The target is a polymerase nucleotidyl transferase domain-containing protein from Chloroflexus, and the sequence used here may be just one domain of it.

Target sequence: MVSDALRTAKTIMYEEAQRYSVGVQRILLFGSRARGEARLDSDWDFLLIVDRPLERALQRRLATAIGVRLVRERMPADVLVLSASQFDQHKSDVGHIAYYVHKEGVPL

The site combines a helical stretch from Arg56 to Val71, strand residues that include the acidic Asp45 and Asp78, loop residues such as Phe30 and Asp43, and a patch running from Val94 to Tyr100. The binder is a nanobody of 119 residues, numbered sequentially along its chain rather than by an antibody convention.

Starting design: QVQLQESGGGLVQAGGSLRLSCAASGIILADNATAWYRQTPGKQRERIAIIYTYGAPYYVDSVKGRFTISRDDAKNTMYLQMNSLIPEDTAVYYCNLTDRGNFRFQDFWGRGTQVTVSS

Modelled complex:
């Protein structure tokens, strides 16, 4: 049961990753919307899992490019980017976002 | 160690303006969505403005058009420009972020600054 908004967000994230020559393995919704606790005007929280570690500057540029487009679609969002290896490395670390996304994340 | 420190609160007459500042140390504001909350006695803290890492602000309806959130990355400082203040704006104002730039769910809060708007 994927909303039109989530389909649009998925398309945006794949398009921006492709523009930066970054392969996308998974996109996960997390936070209040994934837990079913969101209000109408709650933020969106997305984790983009990519196929290789990115330098900080590229990671930030990709997240920014996605966020700018999502705002235009009325989906203000925190967009985070991790490589698959970073996600796997940290998914058991209670202090890391990967732990919570592994536990409650909803694939797009 | 992460510290957030608000300043710029005080007493102001209705219709007046104040500019709040939130100076950060031990963390980079530009890597995080950062927000202003306010709290009146007997009520829960309410987020009133947020600025995302990409620079886009969002506001609740009660402050939209009157308040402006901004960030000076060189000073690692977030601001809230409050115009056309009304007595209902009286509250303790807090700055907030979650350390998502380091992929953590740890929240950080300032100690708050009192804003009092007299009629």

All structures and binding outcomes here come from computation, and none has been measured. Each step makes substitutions in the reference, the best design so far. At the outset, the binder's CDR2 lies against the target's helix and Pro76, its CDR3 reaches the acidic strands and the Ile97 patch, and its Asp31 and Arg47 form salt bridges with the target.

The first step is A56T, in CDR2, and it is expected to be about as strong a binder as the reference. Ala56 only grazes the target's Val71, while the branched threonine rests against it. This small addition makes no clear difference, and the starting design remains the reference.

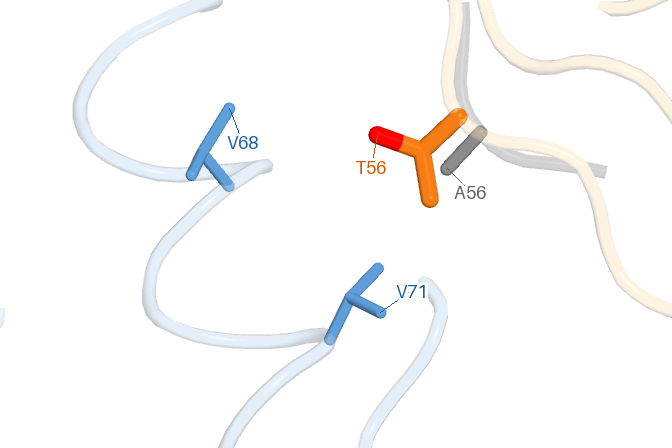
A56T beside the target's Val68 and Val71, with the old side chain in gray, the new one in orange and target residues in blue. These views use one predicted model apiece and draw its polar contacts as dashes; the text goes by what most predictions agree on, which may be fewer bonds.

R100Y, in CDR3, is expected to give a much weaker binder. Arg100 forms salt bridges with the target's Asp45 and Asp78 and leans on Ile97. With tyrosine there, the complex cannot be placed reliably, so no new contacts can be read. Plausibly, this design depends on a positive charge facing the acidic pair. Arginine stays.

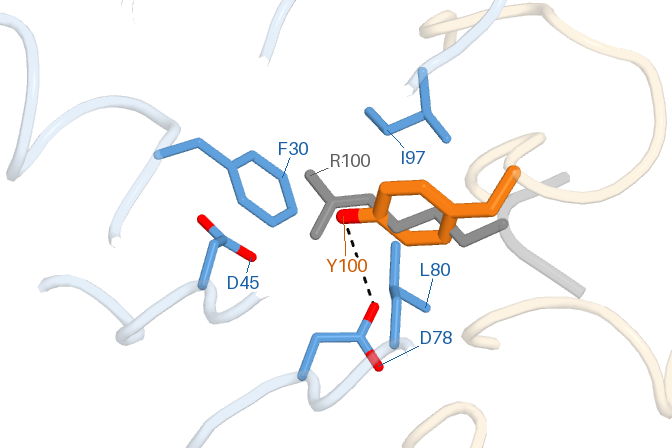
R100Y with the target's Phe30, Asp45, Asp78, Leu80 and Ile97.

With Y54R+Y58R+F103L, the expectation is a far weaker binder. In the reference, Tyr54 covers the target's helix from Thr64 to Val71 and hydrogen-bonds to the Ala77 backbone, Tyr58 meets Pro76, and Phe103 lies against Leu80, Leu82, His96 and Ile97. The variant has no dependable binding geometry and is dropped. Stripping aromatic rings from largely nonpolar surfaces is a likely cause, though no single substitution can be blamed.

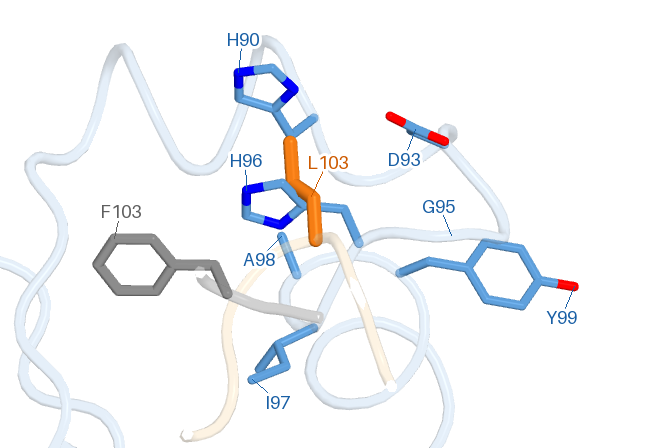
F103L, with the variant laid onto the earlier pose, near the target's His90, Asp93 and Gly95 to Tyr99.

T98R+F105P, both in CDR3, is expected to be a stronger binder. Thr98 has no lasting contact, whereas Arg98 forms salt bridges with the target's Asp43 and Asp78. Pro105 keeps the contact with the target's Tyr100 but gives up those Phe105 made with Phe30 and Ile97. The binder's Tyr52 also settles against Asp78. Added charge pairing and a stiffer loop could each contribute. The pair is carried forward as the new reference.

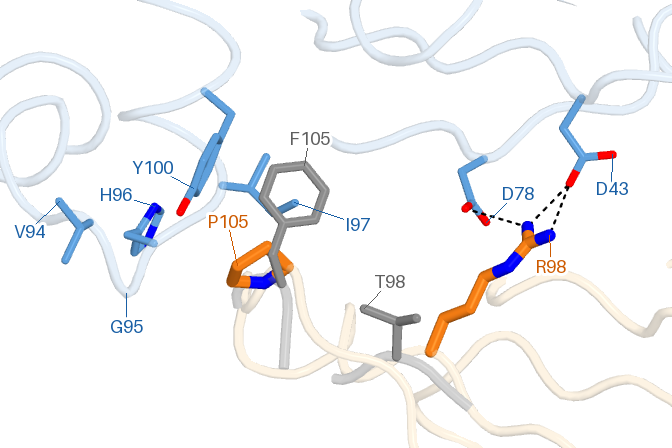
T98R+F105P with the target's Asp43, Asp78, Val94 to Ile97 and Tyr100.

Y58F+R100F leaves the expected strength essentially unchanged. The ring at binder position 58 moves from the target's Pro76 to Val68 and Val71. Phe100 gives up the salt bridge to Asp78 and lies against Phe30, Asp78 and Leu80, while the binder's Arg98 switches from Asp43 to Asp45. Nonpolar contact may roughly offset the lost charge pairing. The reference is kept.

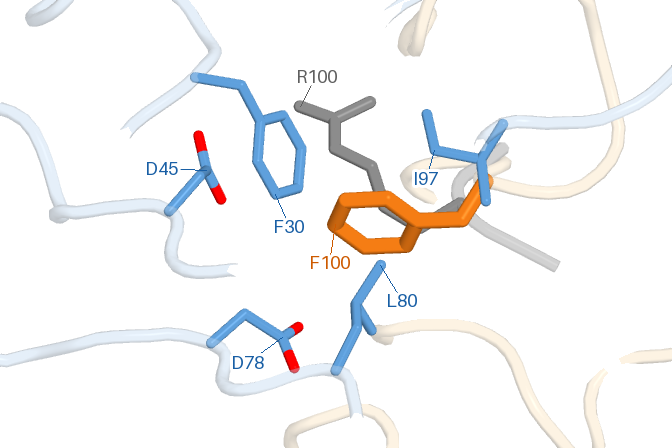
R100F, with the old binder laid onto the new pose, among the target's Phe30, Asp45, Asp78, Leu80 and Ile97.

A56T+R100Y+R104H is expected to be a weaker binder. Thr56 only skims the target's helix. The binder's Tyr100 hydrogen-bonds to Asp45 and Asp78 and fits against Phe30, Leu80 and Ile97, and His104 meets the target's Tyr100, where Arg104 had little contact. Arg98 again trades Asp43 for Asp45. These contacts look reasonable and do not clearly explain the decline. The set is discarded.

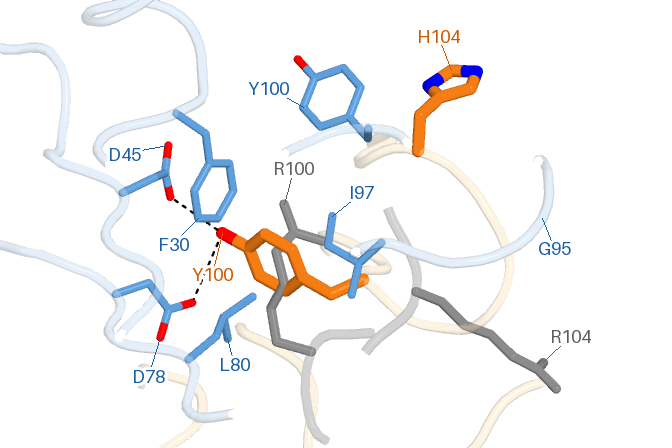
R100Y+R104H with the target's Phe30, Asp45, Asp78, Leu80, Gly95, Ile97 and Tyr100.

R100Y alone, now in the presence of Arg98 and Pro105, is also expected to be a weaker binder. The tyrosine makes the same hydrogen bonds and ring contacts, but the salt bridges from Arg100 to the target's Asp78 and from Arg98 to Asp43 are gone. In this background the exchange apparently does not pay, and it is not kept, although the penalty is milder than in the starting design.

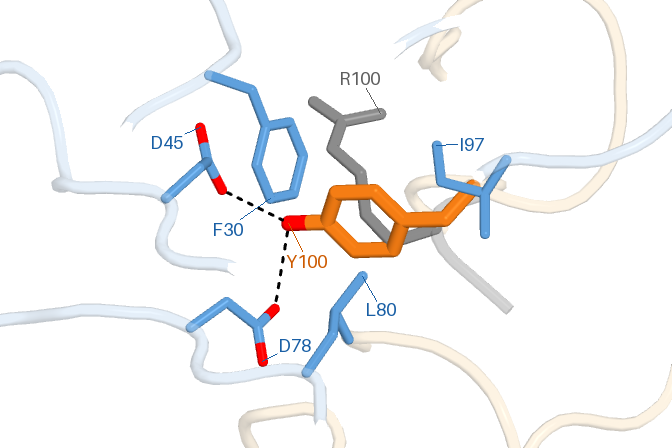
R100Y, with the old binder laid onto the new pose, beside the target's Phe30, Asp45, Asp78, Leu80 and Ile97.

A56Y is expected to make a stronger binder. Where alanine hardly reaches the target, tyrosine lies across Thr64 and Val68, and the binder's Tyr58 gains a hydrogen bond to the Val68 backbone. A broad ring seems to cover this helix face in a way that alanine and threonine cannot. Tyr56 joins the reference.

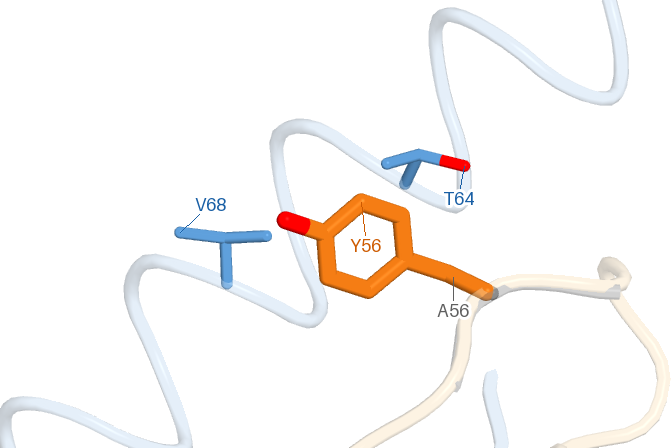
A56Y, with the old binder laid onto the new pose, against the target's Thr64 and Val68.

A33T+R100Y+R104H yields what is expected to be a stronger binder. In CDR1, Thr33 hydrogen-bonds to the target's Asp78, which alanine only brushed. The binder's Tyr100 replaces salt bridges to Asp45 and Asp78 with hydrogen bonds and adds contact with Phe30, Leu80 and Ile97. His104 rests on the target's Tyr100, and Arg98 loses its bridge to Asp43. All three substitutions are carried forward.

R100Y+R104H fared differently alongside Thr56 and Ala33, so context matters. Thr33 may help satisfy Asp78 once arginine leaves, and Tyr56 may steady the pose, but neither explanation is tested separately.

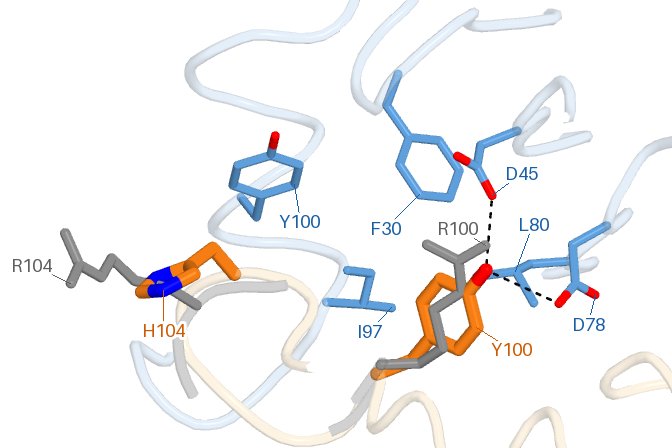
R100Y+R104H among the target's Phe30, Asp45, Asp78, Leu80, Ile97 and Tyr100.

Y52K+T53H+Y100R is expected to be a far weaker binder. In the reference, Tyr52 hydrogen-bonds to the target's Asp43, Thr53 holds Asp78 through both backbone and side chain, and the binder's Tyr100 bonds to Asp45 and Asp78. The variant cannot be positioned with confidence and is set aside. Offering basic side chains to an acidic surface is evidently not enough, perhaps because the fit of these hydrogen bonds is lost.

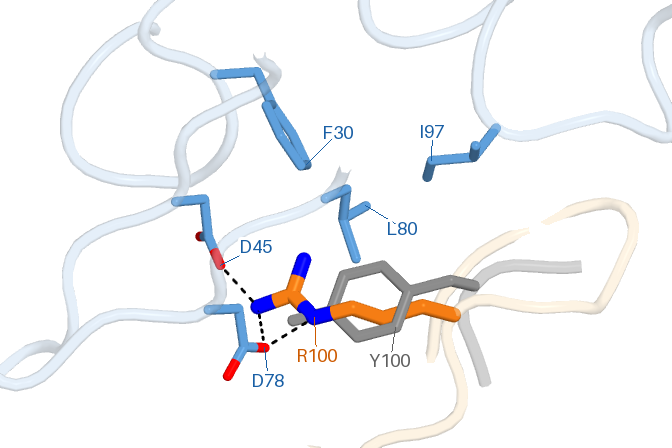
Y100R with the target's Phe30, Asp45, Asp78, Leu80 and Ile97.

For P57T, in CDR2, a much weaker binder is expected. Neither residue makes a persistent target contact, yet the pose shifts. The binder's Tyr56 slides from Thr64 toward Val71, Tyr58 loses its bond to the Val68 backbone, and Thr53 no longer sits snugly on Asp78. Proline restricts the backbone, so it probably holds the neighboring tyrosines in register. It is retained.

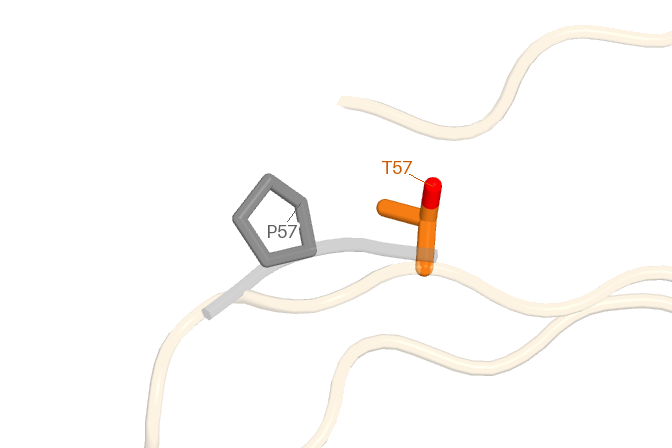
P57T, with no target residue close enough to be drawn.

Y56T is expected to be a much weaker binder. The ring's contact with the target's Thr64 and Val68 shrinks to a glancing touch on Thr64. The binder's Tyr54 picks up contacts with Thr64 and Gly67, apparently without compensating. This agrees with the earlier steps at position 56, where only the large ring helps, and Tyr56 stays.

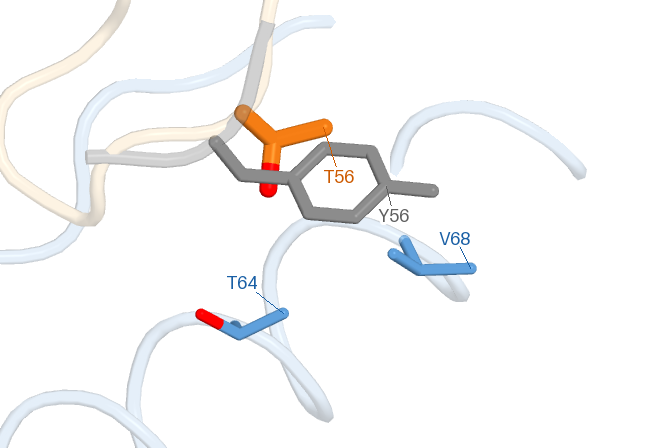
Y56T beside the target's Thr64 and Val68.

Y54A gives an expected weaker binder. Alanine still meets the target's Ala63 and Thr64, but loses Val79 and the hydrogen bond to the Ala77 backbone. The binder's Tyr56 takes over that bond while leaving Val68, and Tyr58 loses its own bond to Val68. This rearrangement may cushion the loss, but Tyr54 remains preferred.

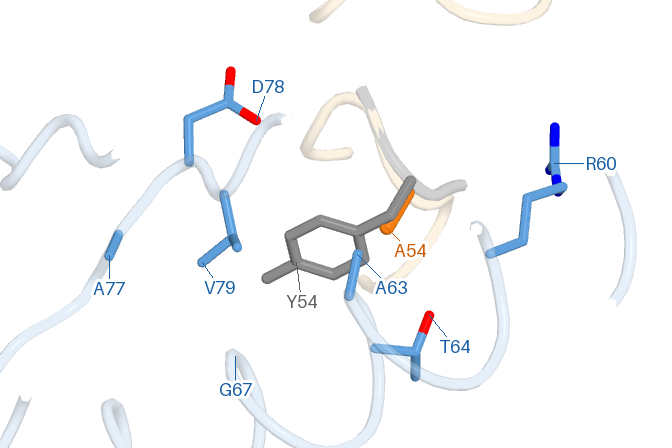
Y54A with the target's Arg60, Ala63, Thr64, Gly67 and Ala77 to Val79.

D31G+T53S+Y58V is expected to be a weaker binder. Gly31 loses the salt bridge to the target's Arg56. Ser53 keeps threonine's hydrogen bonds to Asp78 but, lacking the methyl group, loses the close fit against Asp78 and Leu80. Val58 scarcely reaches Val71 and gives up the bond to the Val68 backbone. Each substitution removes something, so the cost cannot be apportioned, and none is kept.

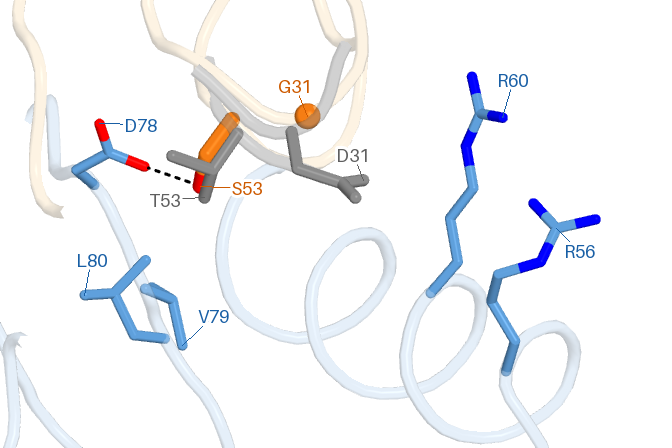
D31G+T53S with the target's Arg56, Arg60 and Asp78 to Leu80.

G101N, in CDR3, is expected to be a stronger binder. Both glycine and asparagine make only fleeting contact near the target's Gly95, though the binder's Tyr100 now also presses against Asp45. Direct contacts do not account for the gain; replacing a flexible glycine might steady the loop. Asn101 enters the reference.

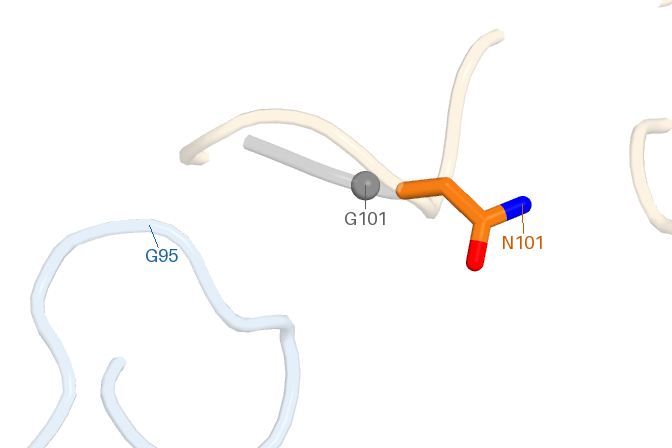
G101N near the target's Gly95.

Y52K+Y100F+F103W is expected to be a far weaker binder. Lys52 forms a salt bridge with the target's Asp43 but loses tyrosine's contact with Pro76 and Asp78. Phe100 has no hydroxyl to bond with Asp45 and Asp78. Trp103 keeps the backbone bond to Gly95 while shifting from Val94 toward Ile97. The binder's Arg98 regains a bridge to Asp78, but Thr53 loses its side-chain hold there. The thinner hydrogen-bond network is a plausible cause, though the substitutions are not separated. The reference stands.

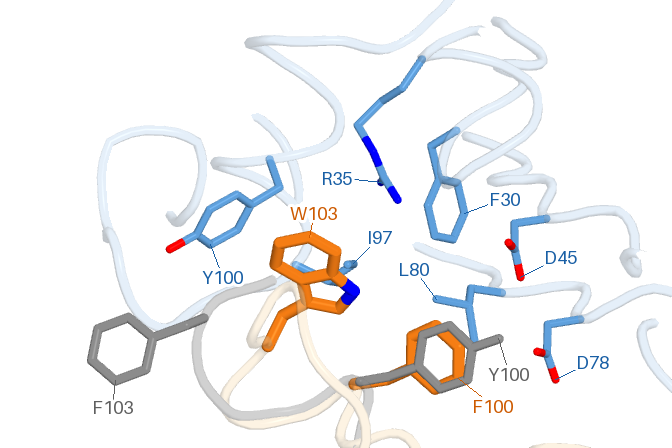
Y100F+F103W with the target's Phe30, Arg35, Asp45, Asp78, Leu80, Ile97 and Tyr100.

The best design overall carries A33T+A56Y+T98R+R100Y+G101N+R104H+F105P. It has a confidently modelled interface and is expected to be a far stronger binder than the starting design.

Final design: QVQLQESGGGLVQAGGSLRLSCAASGIILADNTTAWYRQTPGKQRERIAIIYTYGYPYYVDSVKGRFTISRDDAKNTMYLQMNSLIPEDTAVYYCNLRDYNNFHPQDFWGRGTQVTVSS

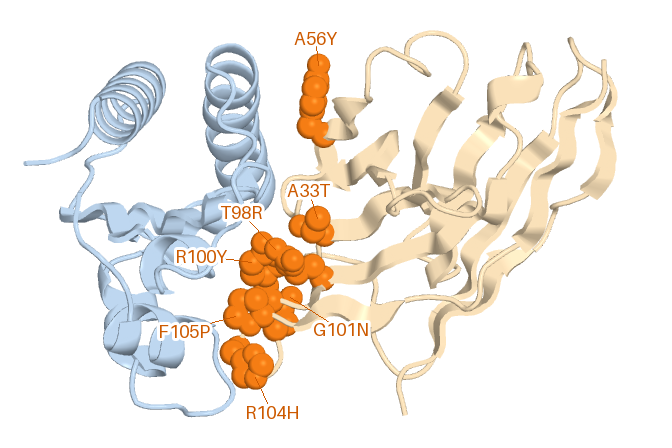
The whole final complex, with the target in pale blue, the binder in pale orange and side chains that differ from the start as orange spheres.

Against this target, the predictions favor broad aromatic rings along the helix from Ala63 to Val71. The clearest evidence is for binder Tyr54 and Tyr56, with Tyr58 alongside and Pro57 apparently setting their shape. At the target's acidic Asp43, Asp45 and Asp78, they favor well-placed hydroxyl groups from binder Thr33, Tyr52, Thr53 and Tyr100, supported by a salt bridge from Arg47. Tyrosine at binder position 100 also covers Phe30 and Leu80, but it comes out ahead only in a design that also has Thr33, Tyr56 and His104.

At the edges, the favored design pairs Asp31 with the target's Arg56 and Arg60, and covers the patch from Val94 to Tyr100 with Phe103, His104 and Pro105. It prefers asparagine to glycine at 101, and retains Arg98 although that residue ends with no steady contact. The predictions argue against small side chains at 54 and 56, against giving up Pro57, and against combinations that trade the CDR2 tyrosines for lysine or arginine, even next to an acidic residue.